Target: thiosulfate sulfurtransferase GlpE.

Target sequence: MTQHQPLLTPATDAGDRVAAGAFLVDDRSAGGRASAGAIPGATVTDREDLDAIFGSVAAPAVSLDTPIVVVCGSERGSGPVAEALAARGYTNVSHVEGGFPAWRDAGLPAEPGADAEGEPASSGPHEPVRQRA

Starting nanobody, numbered sequentially along the chain: EVQLVESGGGLVQPGRSLTLSCAASGFTIKIFTSGWYRQAPGKQRELVAAIRGNFIYYADSVKGRFTISRDNAKNSIYLQMNSLRPEDTALYYCAISKNLGLIATSPSDYDYWGQGTQVTVSS

Backbone model:
Amino acid sequence: MTQHQPLLTPATDAGDRVAAGAFLVDDRSAGGRASAGAIPGATVTDREDLDAIFGSVAAPAVSLDTPIVVVCGSERGSGPVAEALAARGYTNVSHVEGGFPAWRDAGLPAEPGADAEGEPASSGPHEPVRQRA
Amino acid sequence: EVQLVESGGGLVQPGRSLTLSCAASGFTIKIFTSGWYRQAPGKQRELVAAIRGNFIYYADSVKGRFTISRDNAKNSIYLQMNSLRPEDTALYYCAISKNLGLIATSPSDYDYWGQGTQVTVSS
């Protein structure tokens, strides 16, 4: 049996994967993104919405060898989504050790959240995350 | 302010080559999809080539003749166009998508656009 287990990586490895073209998924709630900060350009989805983005198991909308990085508030949130993608046949799934806090601490792209009161506001774009079907 | 400025267009004879350049400022392009679109008179805008990280897309009509590349240090995107044909005549646009999903292939996925550079292939 060949099962492709998701890889738990440091945030810096996740950043390198995204720079190399990996599909970035943010499975935090709207509230979580609002309080801690959004990742500009990430595809927002959750475990129950995966078919809308990735298609069904029988008719995948994304090539099964596509590199996918999943970010949540911690690996406890991203693990079930990464495992659900692996169960659908995706062979290159990883997620971020320490979640979004580790992503932000590594200096990767992030918008300020409400929890960041007193920090300088980002001058970057504040556009809604767009999804690909 | 984000700006994309294309250059390198012109009038050339069939079979010749051109290199298009797109200089981006106000935005670091490294992790995002960079694309070249073209629009001929009376036609819809068509994706010619796109690059994101290690992934590259070419339209079937240009495969083997055109090469997209990116220089992250110069924050610039290039399109080498070889063996040009009259049907390559179009206004060529550089575009950037901020979407970090699949390599972007639809115009609605692209957030920043240049003003275009004209390529005319004629005897």

All structures and binding effects described here were computed, not measured.

The first trial introduced L102I, and the prediction was looser binding. L102, in the binder's CDR3, had rested against target F23 and V62. The variant could not be placed reliably on the target, so its contacts offered no explanation. The starting design remained the baseline.

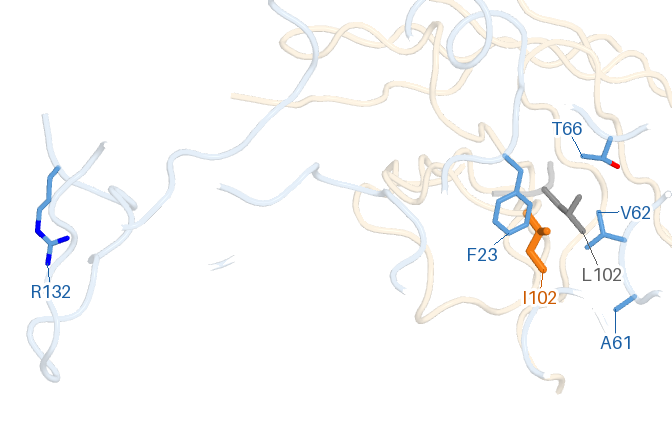
L102I, with the old side chain in gray, the new one in orange, and target residues including F23, V62 and T66 in blue. Here and below, any dashes link polar atoms that lie close in one sampled model; only those that persist from model to model count as bonds in the text.

For N99D, predicted affinity showed a steep decline from the baseline. N99 in CDR3 had only grazed target G41 and T43, and the variant had no dependable pose. A negative charge may be unwelcome here, but such light contacts did not account for so large a loss.

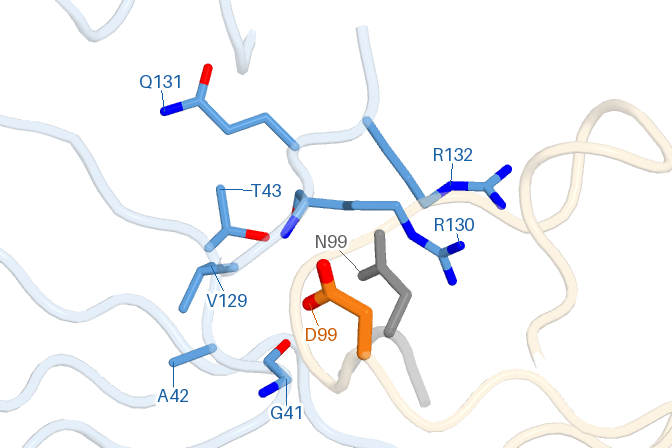
N99D laid onto the earlier design's pose, near target G41, A42 and T43.

Against the baseline, the I31M variant won on predicted affinity. I31 in CDR1 had leaned on target A19 and P109. Methionine kept both and added V18, although binder L100 lost its own contact with that residue. The longer, more flexible side chain probably fitted this nonpolar patch better. I31M was carried forward.

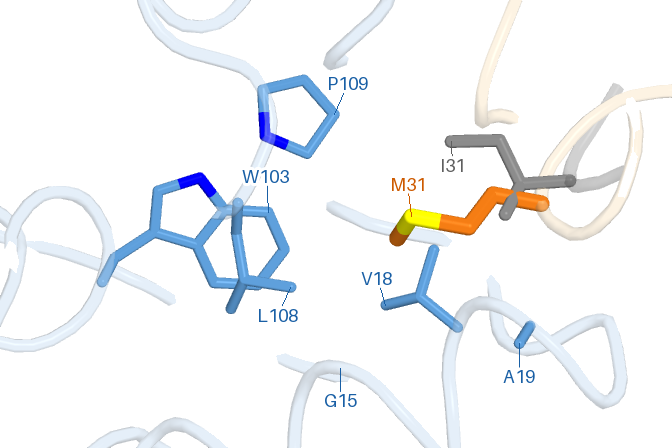
I31M among target G15, V18, A19 and P109.

L102I was tried again on the new baseline, and modelled binding deteriorated. Isoleucine held on to target V62 but lost F23, while binder L100 regained target V18. Branching closer to the backbone may have kept the side chain from lying against the aromatic ring.

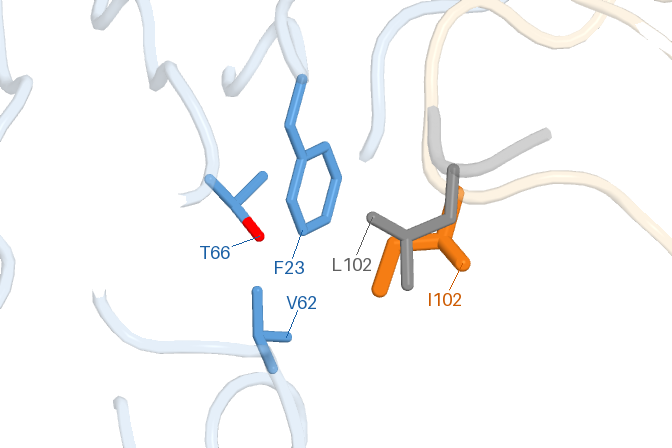
L102I beside target F23, V62 and T66.

K98M was worth a look because it improved predicted binding. K98 in CDR3 had only brushed target P40 and G41, whereas methionine settled against P40, and binder L100 recovered its contact with target V18. An uncharged side chain plausibly suited the proline ring better than lysine did. K98M joined I31M in the baseline.

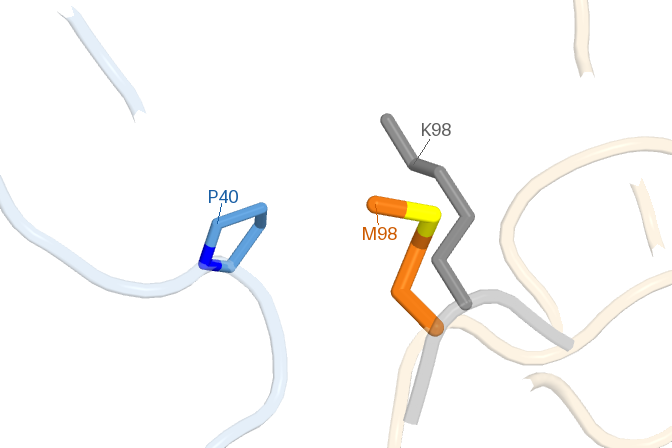
K98M beside target P40.

With L102F introduced, binding was predicted to be much looser. Phenylalanine still met target F23 but gave up the V62 contact that leucine had made. The rigid ring seemed unable to fit against both partners, despite being hydrophobic.

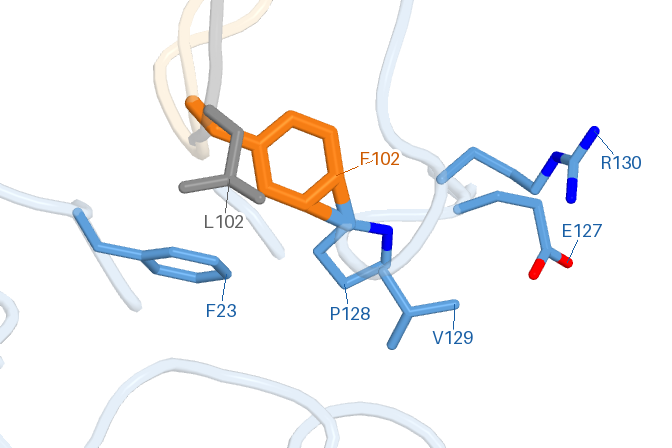
L102F, with the old binder laid onto the new pose, near target F23, P128 and V129.

For F55L, computed affinity showed no real departure from the baseline. F55 in CDR2 had lain against target G21 and P67, and the smaller leucine reached only G21. This suggested that the P67 contact contributed little. The baseline kept F55.

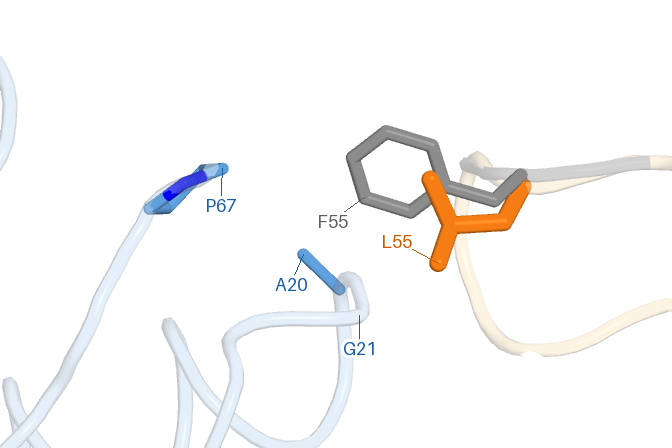
F55L near target A20, G21 and P67.

The G53V variant lost heavily to the baseline on predicted affinity. G53 in CDR2 had sat just within reach of target A19, A20 and G21, and no reliable pose emerged with valine. Glycine may be needed for this close approach, or for a loop conformation that a branched residue adopts poorly.

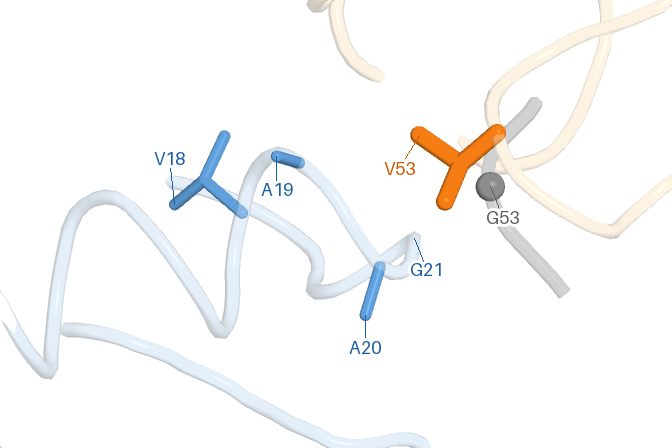
G53V near target V18, A19, A20 and G21.

M31I restored the starting residue, and modelled binding deteriorated. In the current baseline, M31 contacted target G15, V18, A19 and P109, of which isoleucine retained only A19. The reversal supported the idea that methionine's reach mattered, and M31 stayed.

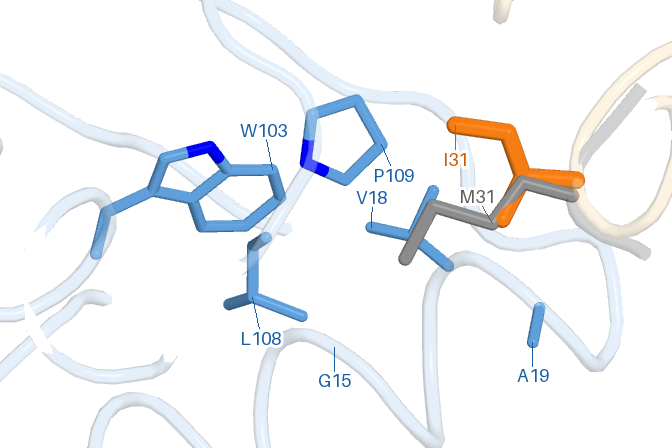
M31I among target G15, V18, A19 and P109.

R52K deserved a look because it severely impaired predicted binding. R52 in CDR2 had hydrogen-bonded to the backbone of target V18, G21 and A22 while resting against G21. Lysine preserved all of this except the V18 bond, and binder M98 also came away from target P40. Positive charge alone was apparently insufficient: arginine's broad guanidinium group can bridge backbone carbonyls that lysine's compact amine cannot easily span.

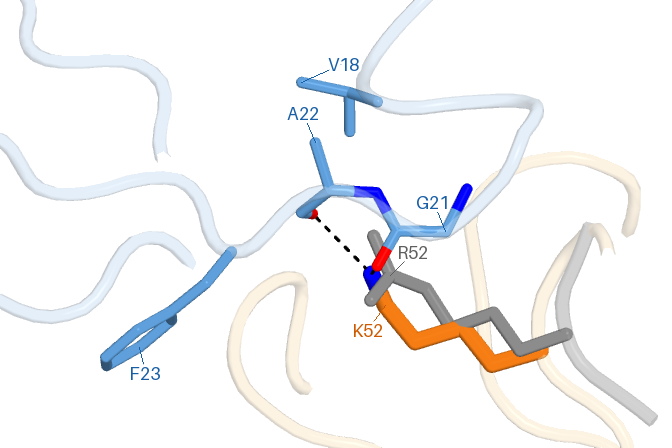
R52K beside target V18, G21, A22 and F23.

Introducing L100Y gave far looser binding in the prediction. L100 in CDR3 had nestled against target V18, L24 and G41, with backbone-to-backbone hydrogen bonds to L24 and G41. Tyrosine kept these and added target I39 and A42, but binder L102 lost target F23. The larger ring may have crowded the site and disturbed the loop, outweighing the extra contact.

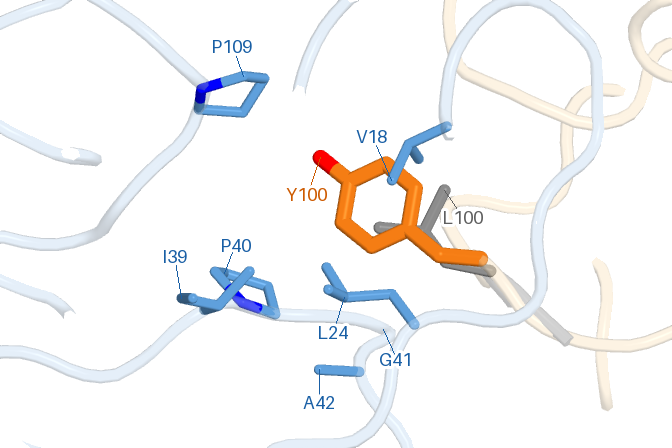
L100Y among target V18, L24, I39, G41 and A42.

For L102G, expected affinity declined from the baseline. Without a side chain, the position lost target V62 and only skimmed F23. The missing hydrophobic contact was the likely cost, perhaps along with a more flexible loop.

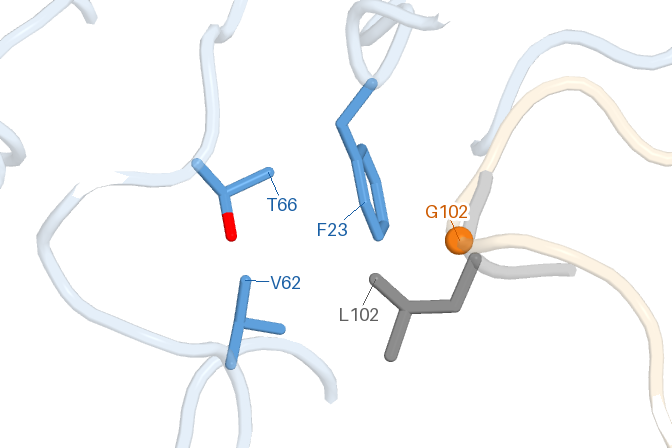
L102G near target F23, V62 and T66.

Against the baseline, the L102W variant lost by a wide margin on computed affinity. Tryptophan retained target F23 and V62 and also reached T66, while K30 in the binder's CDR1 lost contact with target A19. Accommodating the bulky ring may have shifted the binder. Both aromatic replacements at position 102 fared worse than removing the side chain.

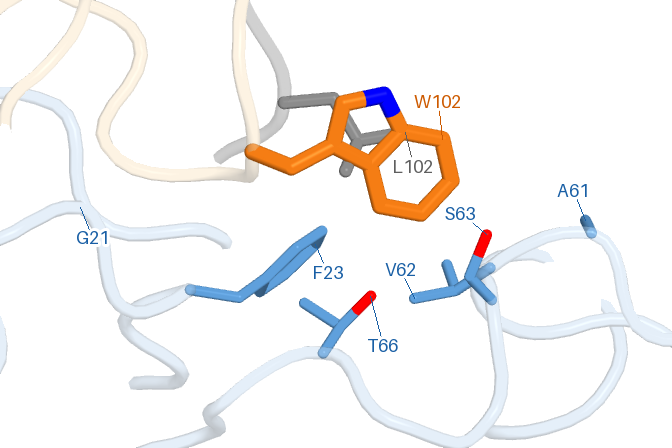
L102W among target F23, V62, S63 and T66.

With R52Q, modelled binding deteriorated sharply. The variant gave no trustworthy pose to inspect. Glutamine is shorter than arginine and neutral, so it probably could not reproduce the hydrogen bonds to the backbone of target V18, G21 and A22.

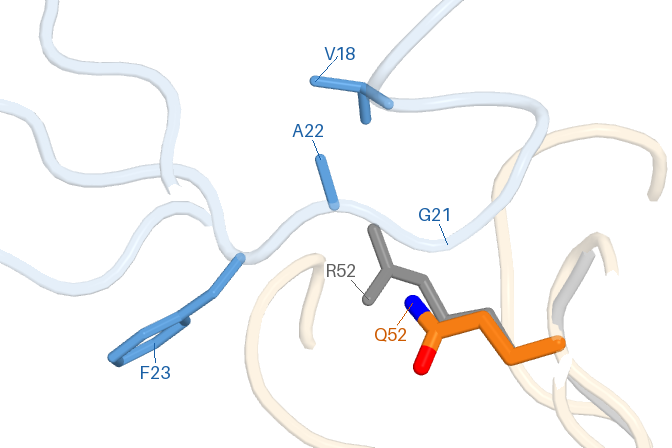
R52Q beside target V18, G21, A22 and F23.

L100R merited a look because it greatly impaired predicted binding. Its placement on the target was uncertain. Leucine had lain against the nonpolar side chains of target V18 and L24, where burying a long, charged residue would presumably be costly.

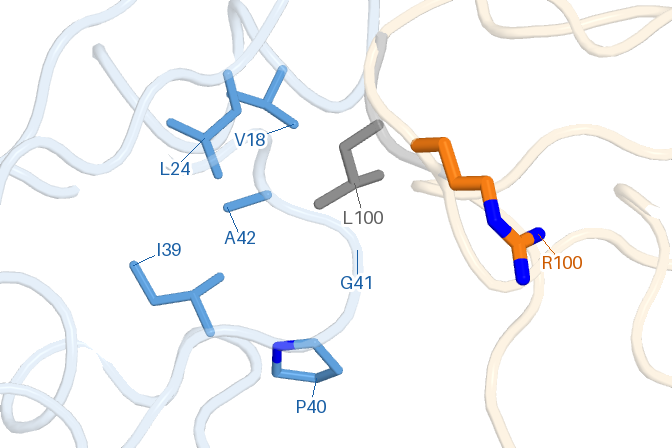
L100R laid onto the earlier design's pose, near target V18, L24 and G41.

When L100F was introduced, the computed result was much looser binding. Phenylalanine kept leucine's packing partners and backbone hydrogen bonds and added target I39 and P109, so the contacts alone did not explain the loss. Taken with L100Y, the result pointed to the ring's size or shape rather than to tyrosine's hydroxyl. The baseline kept L100.

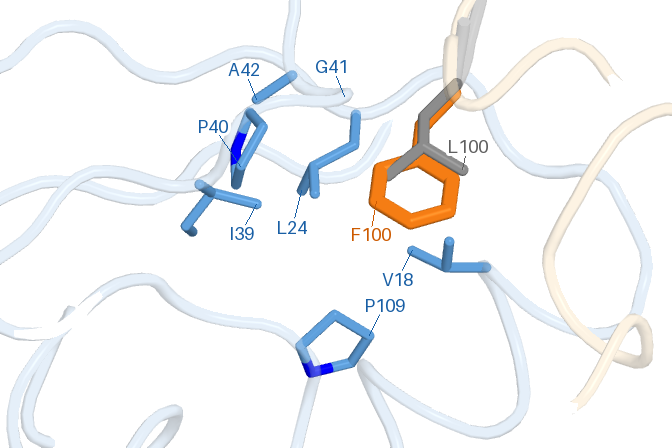
L100F among target V18, L24, I39, G41 and P109.

For F32Y, predicted affinity showed an improvement over the baseline. F32 in CDR1 had made only glancing contact with target P40, whereas tyrosine formed a hydrogen bond to its backbone. Binder M98 no longer pressed against P40, but the new bond, presumably made by the added hydroxyl, appeared to outweigh that loss. F32Y was carried forward.

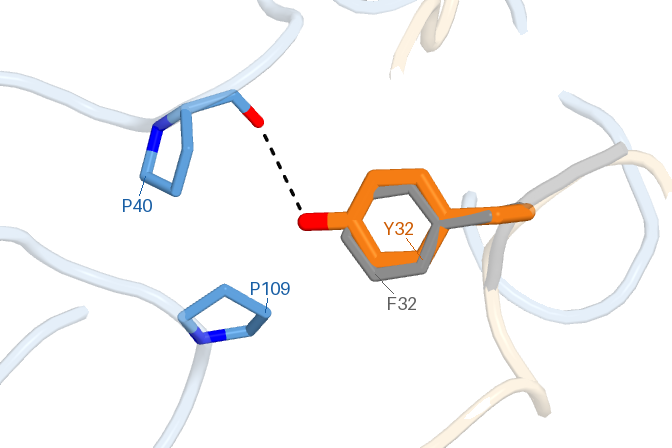
F32Y near target P40 and P109.

The best design overall was I31M/F32Y/K98M, and it was predicted to bind far better than the starting nanobody, with a confidently modelled interface.

Final sequence: EVQLVESGGGLVQPGRSLTLSCAASGFTIKMYTSGWYRQAPGKQRELVAAIRGNFIYYADSVKGRFTISRDNAKNSIYLQMNSLRPEDTALYYCAISMNLGLIATSPSDYDYWGQGTQVTVSS

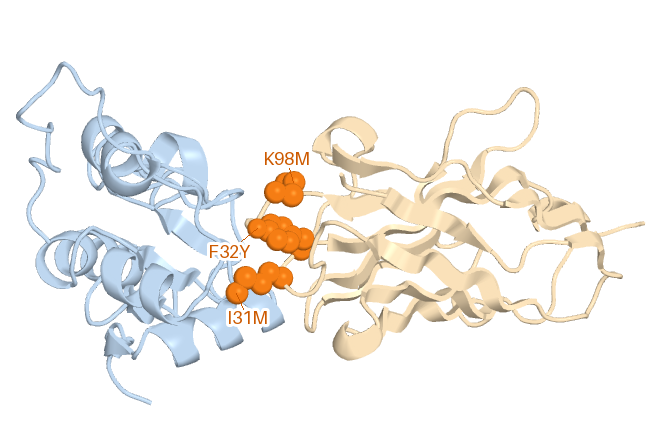
The whole final complex, with the target in pale blue, the binder in pale orange and the I31M/F32Y/K98M side chains as orange spheres.

The predictions favored a binder that combined hydrogen bonds to GlpE's backbone with closely fitted aliphatic side chains. In CDR2, that meant arginine at 52 for the backbone of target V18, G21 and A22, and glycine at 53. Binder N54 made a backbone hydrogen bond with target A20 but was never varied. In CDR3, leucine was preferred at 100, against target V18, L24 and G41, and at 102, where it spanned target F23 and V62.

Around this core, the predictions favored methionine at 31 for the patch formed by target G15, V18, A19 and P109, and tyrosine at 32 for the backbone of target P40. Methionine was preferred to lysine at 98, although its packing against P40 did not persist in the final model. Position 55 accepted phenylalanine or leucine about equally.

The mutations to avoid, by these predictions, were lysine or glutamine at 52, valine at 53, aspartate at 99, arginine at 100, and aromatic rings at 100 or 102. Isoleucine or glycine at 102, and a return to isoleucine at 31, carried smaller costs. At both CDR3 leucines, fit appeared to matter more than touching additional target residues.